Engineer: The target is a bacterial polymerase nucleotidyl transferase domain-containing protein: MVILEPYQERLARLCAAHHVLRLELFGSAVKGDFDSSTSDLDFLVEFENLKTGEYAEAYFGLLEDLEALFHRPIDLVMVTAIKNRYFLENIQNSRKLLYAA

The starting design is a 79-residue minibinder: SPAAERTAAIFIELLGSLVRRYERLIREGHVSPAVRERYRRYARTVYRKFADLAELFRPEANRRIVELYERIMDLIENN

Here is the predicted structure of the unmutated complex.
Amino acid sequence: MVILEPYQERLARLCAAHHVLRLELFGSAVKGDFDSSTSDLDFLVEFENLKTGEYAEAYFGLLEDLEALFHRPIDLVMVTAIKNRYFLENIQNSRKLLYAA
Amino acid sequence: SPAAERTAAIFIELLGSLVRRYERLIREGHVSPAVRERYRRYARTVYRKFADLAELFRPEANRRIVELYERIMDLIENN
């Protein structure tokens, strides 16, 4: 599992700034097959109850800030846009909570 | 379905946000090869996810999403 404790305070500030309810790490960074030089970081995000139009601004604002923080492409997945229960079930045992408001 | 309509609205808002953000970058003089490549990636990623679900949406929603995608790609390629 990738160690993100050094980033915890900065992540919390970014999440609060972008109205994040819950941010989780998943994929290779949790499963232990992460290559620090080449692997993307995969995040699952749930936003607070925002007004129409505010989700997209929060999404791209967070995405840009995460890419700047980690200096790599980020795969940022919104929970509310996912209808594939199979996807959510497949990552259920390989998710790590990073932030909760 | 109501769920499909909400999902289509999310794609419209995501692509609309990309247009507005890129227009702001143009106005501020902050467009660079790196910014251009980043926004191209964002737009293509949103569109790919849309394409996977497009058969669930009404034709008018699909037309609007395609229109916005073409708009953002045109902005990127011409600025």

How does it sit?

Analyst: Every structure and outcome here is predicted, with no binding measurements involved. On binder helix 1, Leu14 rests against target Ala56, Tyr59 and Phe60, and Leu18 also meets that phenylalanine. On helix 2, Tyr42 lies across target Phe60, Leu63, Glu64 and Glu67. Around this core, binder Arg20, Arg21 and Arg41 form salt bridges with target glutamates.

Engineer: Binder Ile10 only grazes target Met78 and Thr80. Is binding lost with Ile10→Gly?

Analyst: No, it's predicted to be preserved. Glycine makes no lasting contact, so the isoleucine probably contributes little here. The starting design remains the current lead.

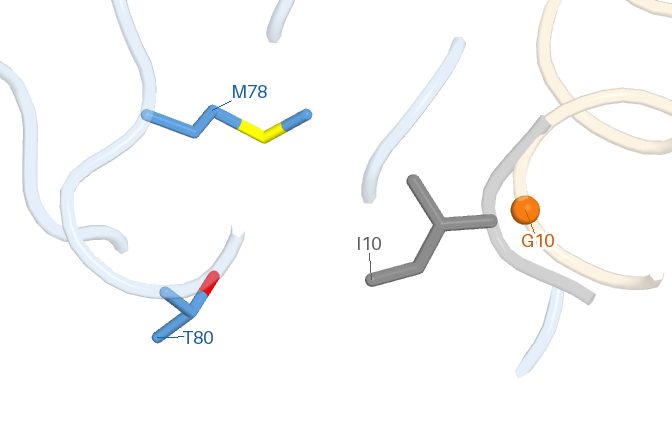
Ile10→Gly near target Met78 and Thr80, with the old side chain gray, the new one orange and target residues blue. Dashes in these pictures mark polar contacts in a single prediction; only those that persist from model to model count as bonds in the text.

Engineer: Thr45, on binder helix 2, has no stable partner. Would ordering Thr45→Arg give me a better binder than I have now?

Analyst: Yes, a better binder is predicted. Arg45 forms a salt bridge with target Asp40, hydrogen-bonds to the Ile74 backbone and lies against Asp75. Reaching this acidic patch with a hydrogen-bond donor may help, though contacts also change elsewhere. This variant becomes the current lead.

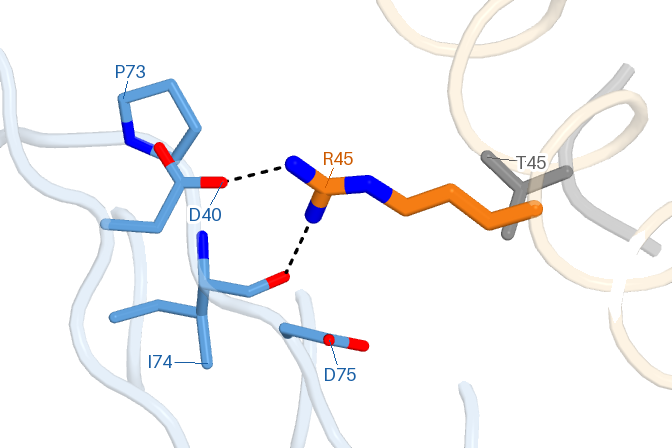
Thr45→Arg with target Asp40, Pro73, Ile74 and Asp75.

Engineer: Binder Tyr42 covers target Phe60, Leu63, Glu64 and Glu67, hydrogen-bonding to the last. Is the interaction likely to be reinforced by Tyr42→Trp?

Analyst: Yes, reinforced in the prediction. Tryptophan keeps the same partners and the hydrogen bond, while binder Arg38 gains salt bridges to target Glu64 and Glu67. The broader ring probably covers this surface more fully. The swap joins Arg45 in the current lead.

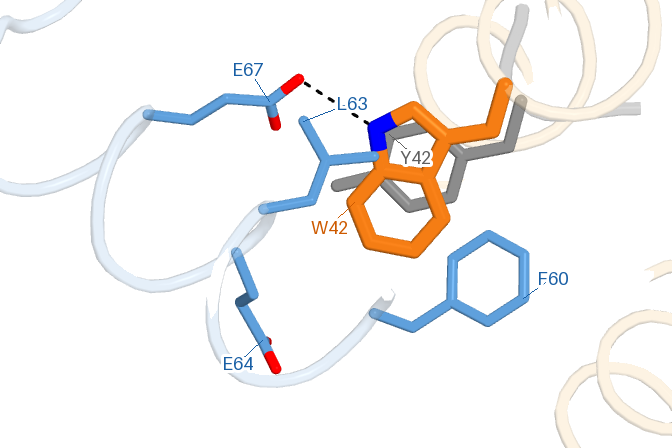
Tyr42→Trp with target Phe60, Leu63, Glu64 and Glu67.

Engineer: Binder Arg41 pairs with target Glu67 and touches Pro73. I'm thinking about Arg41→Gly. Worth it?

Analyst: Probably not; binding is predicted to fall. Both contacts disappear. The missing salt bridge is a likely cause, and glycine may also loosen helix 2.

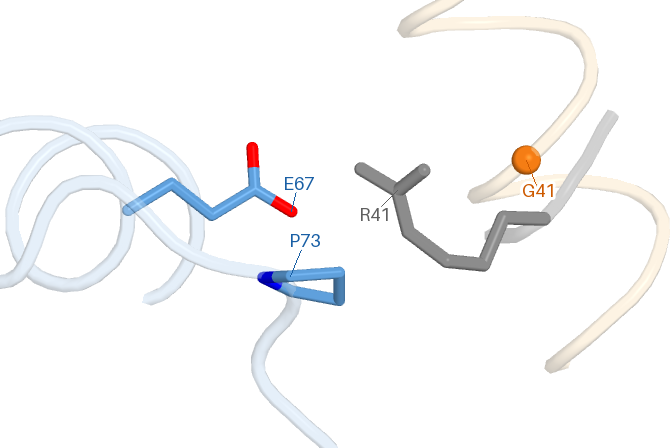
Arg41→Gly with target Glu67 and Pro73.

Engineer: In the current lead, Leu14 nestles among target Ala56, Tyr59, Phe60 and Met78. Does Leu14→Phe make the association less stable?

Analyst: Yes, the modelled association becomes far less stable. The ring meets the same residues, but binder Glu13 loses its packing against target Tyr55, and binder Lys49 leaves target Val77. The site probably fits leucine too closely to accept a rigid ring.

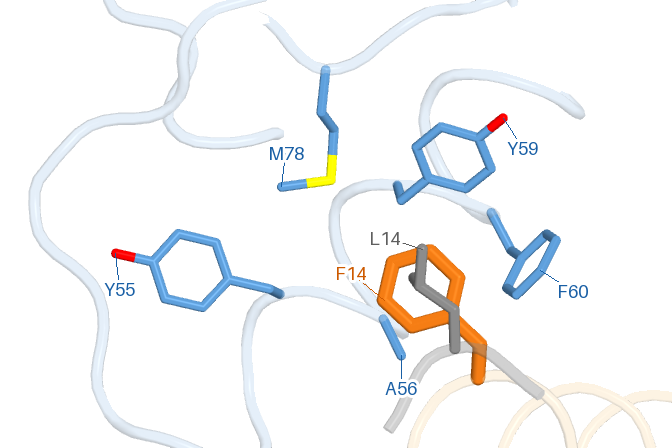
Leu14→Phe with target Ala56, Tyr59, Phe60 and Met78.

Engineer: Binder Leu18 touches only target Phe60. Is binding lost with Leu18→Phe?

Analyst: Yes, predicted binding declines. The new ring still reaches target Phe60, but binder Leu14 and Trp42 both lose it. Extra bulk seems to crowd out the other side chains sharing that residue.

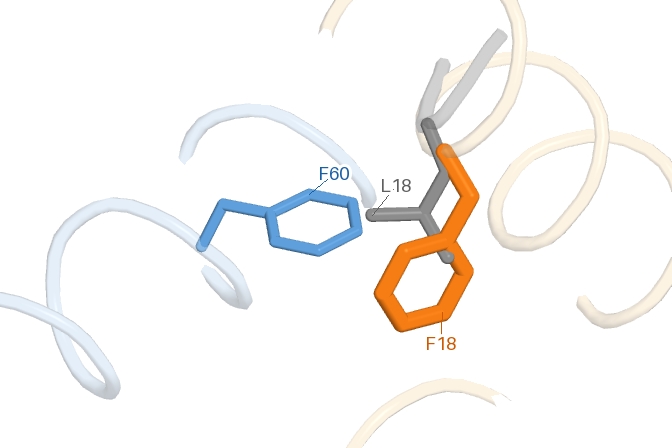
Leu18→Phe with target Phe60.

Engineer: Back to binder Leu14, in the hydrophobic patch around target Tyr59 and Phe60. Would ordering Leu14→Trp give me a better binder?

Analyst: No, a far worse one is expected. Tryptophan keeps leucine's partners and adds target Ala81, but binder Glu13 loses hydrogen bonds to the backbone of target Glu54 and Tyr55. The large ring may keep helix 1 from seating properly, despite touching more of the target.

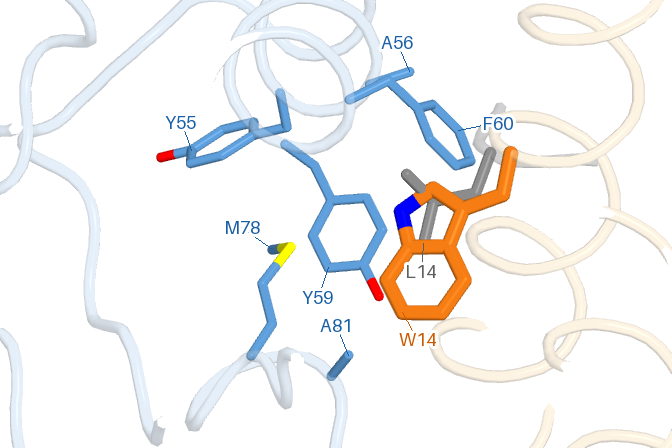
Leu14→Trp with target Tyr59, Phe60, Met78 and Ala81.

Engineer: Is the interaction likely to be reinforced by Leu14→Ser, putting a small side chain against that same patch?

Analyst: No, it's predicted to be badly undermined. Serine retains only target Phe60, and binder Glu13 again loses backbone hydrogen bonds. With both larger and smaller replacements faring poorly, the site appears to need leucine's size and hydrophobicity together.

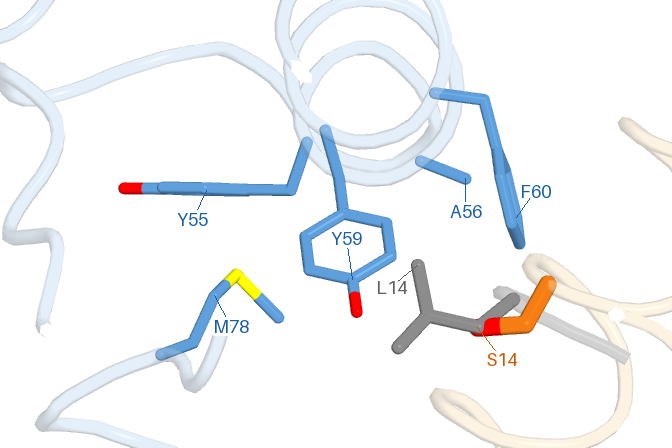
Leu14→Ser with target Ala56, Tyr59, Phe60 and Met78.

Engineer: How about Leu18→Tyr, where the binder's leucine leans on target Phe60? Worth it?

Analyst: Probably not; weaker binding is predicted. Tyrosine keeps that contact, but the binder shifts. Its Leu14 loses target Ala56 and Phe60, and its Arg21 loses the salt bridge to target Glu57. As with phenylalanine, an aromatic ring here seems to disturb the neighbouring core.

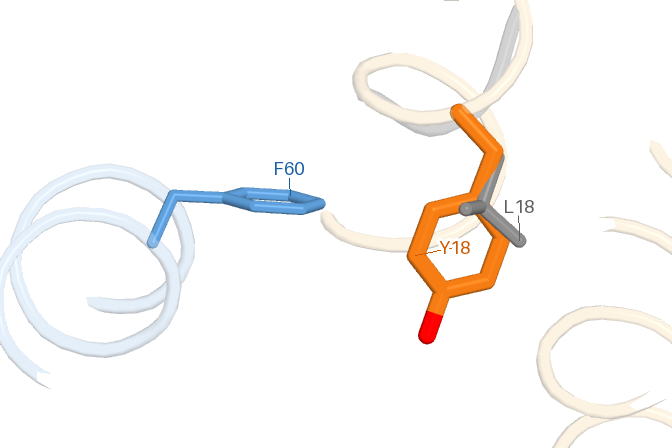
Leu18→Tyr with target Phe60, the old binder overlaid on the new pose.

Engineer: Arg6, early in binder helix 1, just brushes target Ala81. Does Arg6→Tyr make the association less stable?

Analyst: Yes, much less stable in the prediction. Tyrosine settles against target Val77 and Ile82, and the binder adopts a different placement. The new hydrophobic contact may favor a poorer overall arrangement.

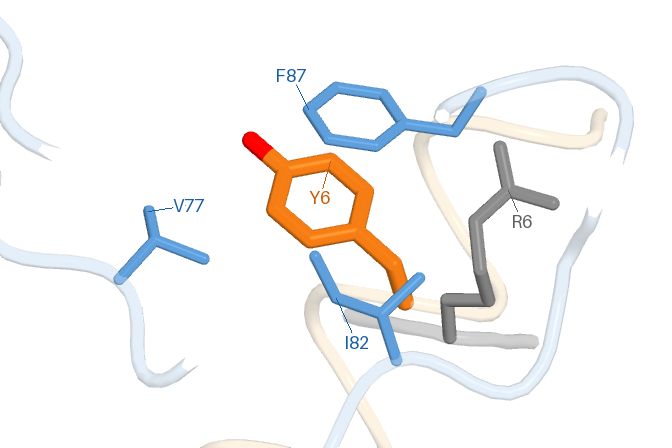
Arg6→Tyr with target Val77, Ile82 and Phe87, the old binder overlaid on the new pose.

Engineer: Arg71, on binder helix 3, makes no regular contact with the target. Is binding lost with Arg71→Lys?

Analyst: No, it's expected to hold. Lysine also stays clear of the target and keeps the positive charge, which probably explains the tolerance. The current lead keeps arginine.

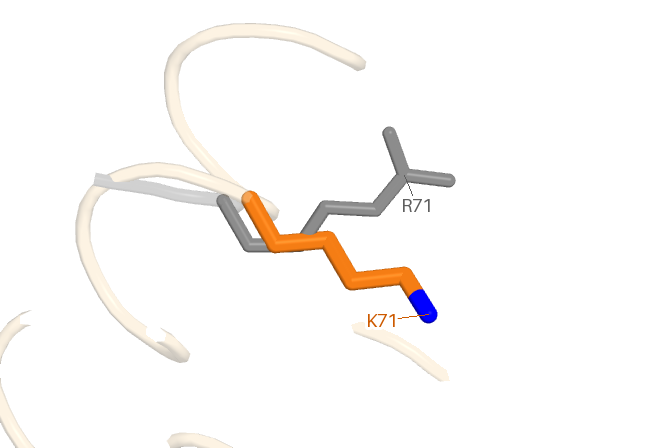
Arg71→Lys, with no target residue near enough to draw.

Engineer: Binder Trp42 spans target Phe60, Leu63, Glu64 and Glu67. Would ordering Trp42→Asp give me a better binder?

Analyst: No, a much worse binder is predicted. Aspartate only skims target Phe60 and Leu63, and the hydrogen bond is gone. It probably leaves hydrophobic surface uncovered while bringing negative charge close to the target's glutamates.

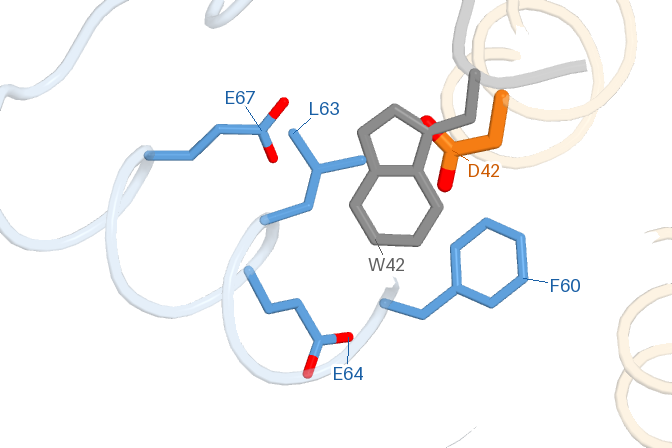
Trp42→Asp with target Phe60, Leu63, Glu64 and Glu67.

Engineer: Phe57 sits in a binder loop without a consistent target contact. Is the interaction likely to be reinforced by Phe57→Arg?

Analyst: No, the computed interaction is severely undermined. Arginine finds no partner either, yet the binder docks differently. Direct contacts don't explain this; the phenylalanine may support the binder's own fold.

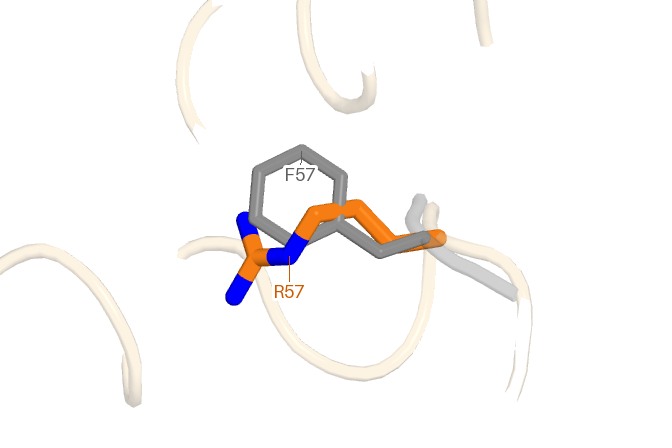
Phe57→Arg, the old binder overlaid on the new pose, with no target residue near enough to draw.

Engineer: Lys49, on binder helix 2, forms a salt bridge with target Asp75 and touches Val77. Is Lys49→Arg worth it?

Analyst: Probably, yes. A gain in binding is predicted. Arginine stays against target Val77 but gives up the salt bridge, while binder Asp52 gains a hydrogen bond to target Asn84. That bond may contribute, though the contacts don't fully explain the gain. The current lead now carries this swap too.

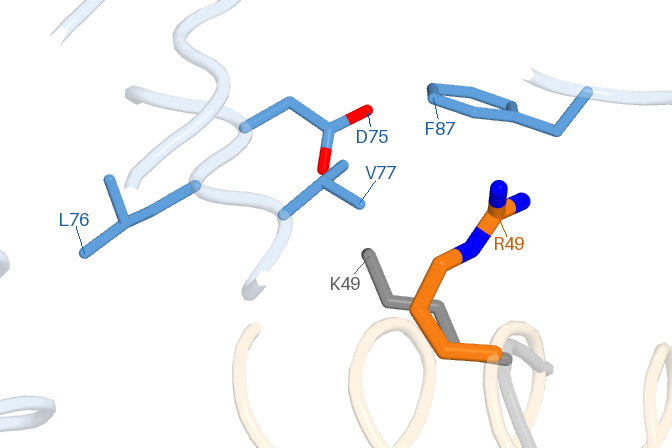
Lys49→Arg with target Asp75, Leu76, Val77 and Phe87.

Engineer: Binder Ile10 now rests on target Met78. Does Ile10→Trp make the association less stable?

Analyst: Yes, it's predicted to become less stable. Tryptophan reaches target Met78, Thr80 and Ala81, but binder Leu14 loses that methionine and binder Ala3 loses target Ile82. Since glycine is tolerated in the starting design, excess bulk is the likely problem.

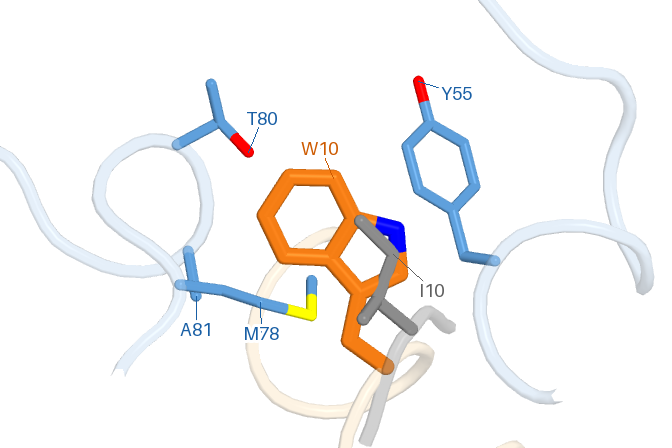
Ile10→Trp with target Tyr55, Met78, Thr80 and Ala81.

Engineer: Binder Trp42 touches target Glu64 and Glu67 as well as Phe60 and Leu63. Is binding lost with Trp42→Arg?

Analyst: Yes, modelled binding declines. Arginine forms salt bridges with both glutamates and keeps target Leu63, but loses Phe60. The drop is milder than with aspartate, suggesting that positive charge suits this spot better than negative, yet cannot replace an aromatic face.

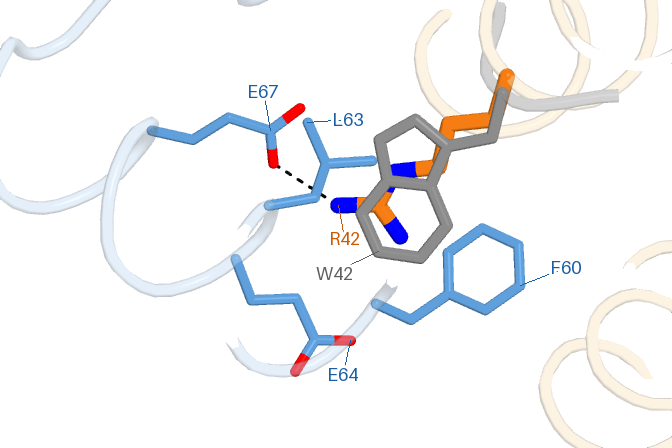
Trp42→Arg with target Phe60, Leu63, Glu64 and Glu67.

Engineer: Arg38, on binder helix 2, pairs with target Glu67. Would ordering Arg38→Thr give me a better binder?

Analyst: No, an equivalent one is expected. Threonine hardly reaches the glutamate. The salt bridge may be dispensable because binder Arg41 and Trp42 already engage that residue. The current lead is unchanged.

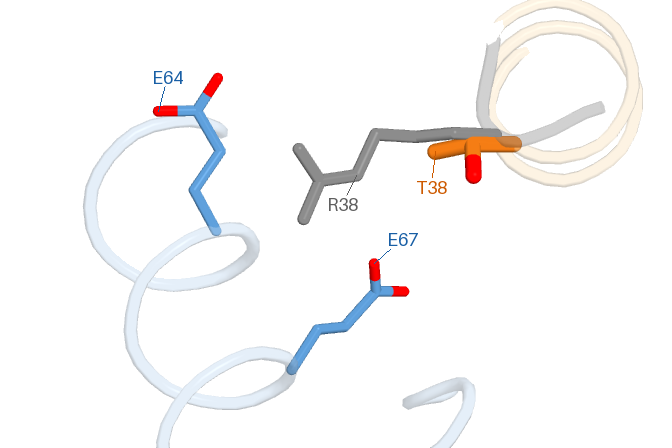
Arg38→Thr with target Glu64 and Glu67.

Engineer: Leu53, late in binder helix 2, lies against target Asn84. Is the interaction likely to be reinforced by Leu53→Ile?

Analyst: No, it's predicted to be undermined. Isoleucine makes only glancing contact with target Ala81, Lys83 and Asn84, and binder Ala3 and Ala4 lose their hold on that loop. Branching closer to the backbone probably changes how the loop fits.

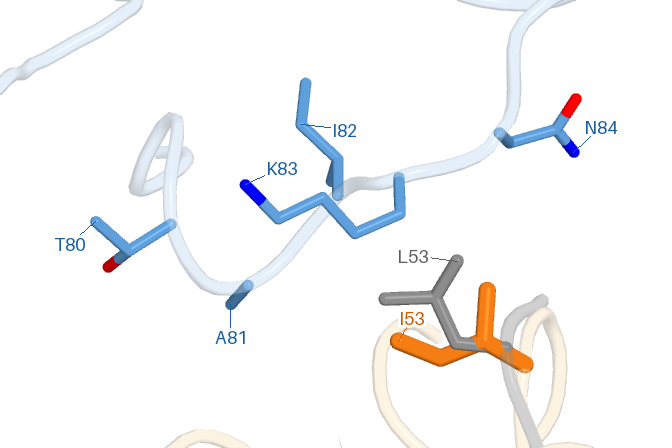
Leu53→Ile with target Ala81, Ile82, Lys83 and Asn84.

Engineer: Binder Arg45 engages target Asp40, Ile74 and Asp75. I'm thinking about Arg45→Asn. Worth it?

Analyst: Not for binding; no change is expected. Asparagine just brushes target Ile74 and Asp75, but binder Arg48 picks up a salt bridge to that aspartate, which may compensate. The bridge to target Asp40 therefore seems replaceable. The current lead keeps Arg45.

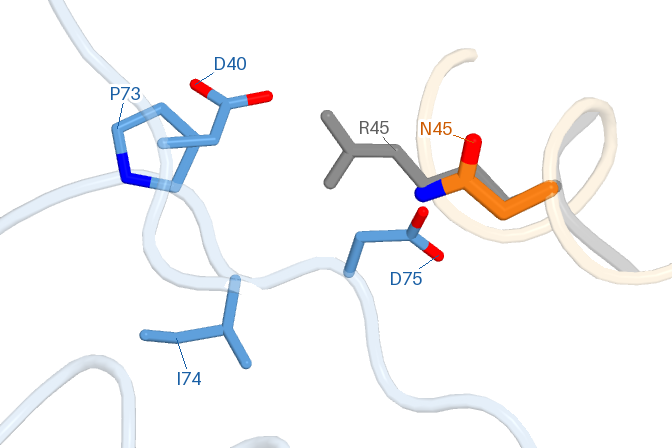
Arg45→Asn with target Asp40, Pro73, Ile74 and Asp75.

Engineer: Which design comes out best overall?

Analyst: The variant combining Thr45→Arg, Tyr42→Trp and Lys49→Arg, predicted to bind far better than the start: SPAAERTAAIFIELLGSLVRRYERLIREGHVSPAVRERYRRWARRVYRRFADLAELFRPEANRRIVELYERIMDLIENN

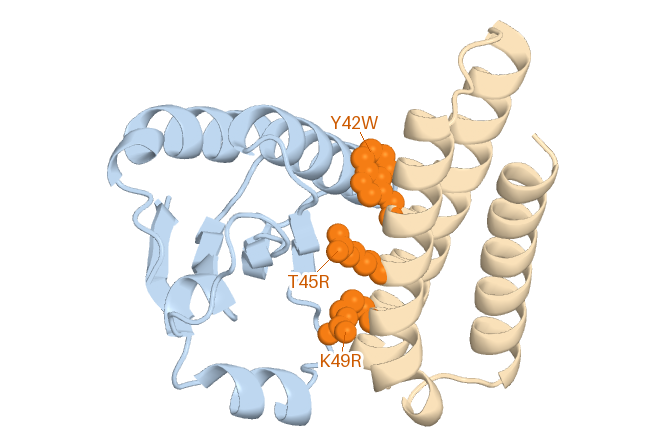
The final complex, target pale blue and binder pale orange, with side chains that differ from the start as orange spheres.

Engineer: So what does this target want from a binder?

Analyst: The predictions favor a closely fitted hydrophobic core around target Phe60, with leucines at binder positions 14 and 18 and tryptophan at 42. Beside it, they favor binder Arg41 against target Glu67, Arg49 against target Val77, and a polar residue at 45, arginine or asparagine, facing the region around target Asp75. Binder Leu53 suits the target's Asn84 loop, while positions 38 and 71 tolerate the swaps tried.

On the binder, the predictions argue against aromatic rings at 6, 10, 14 and 18, serine at 14, glycine at 41, isoleucine at 53, and either charge at 42. They also favor keeping binder Phe57, although it lies outside the interface. Added contacts seem to help only when the existing core stays seated.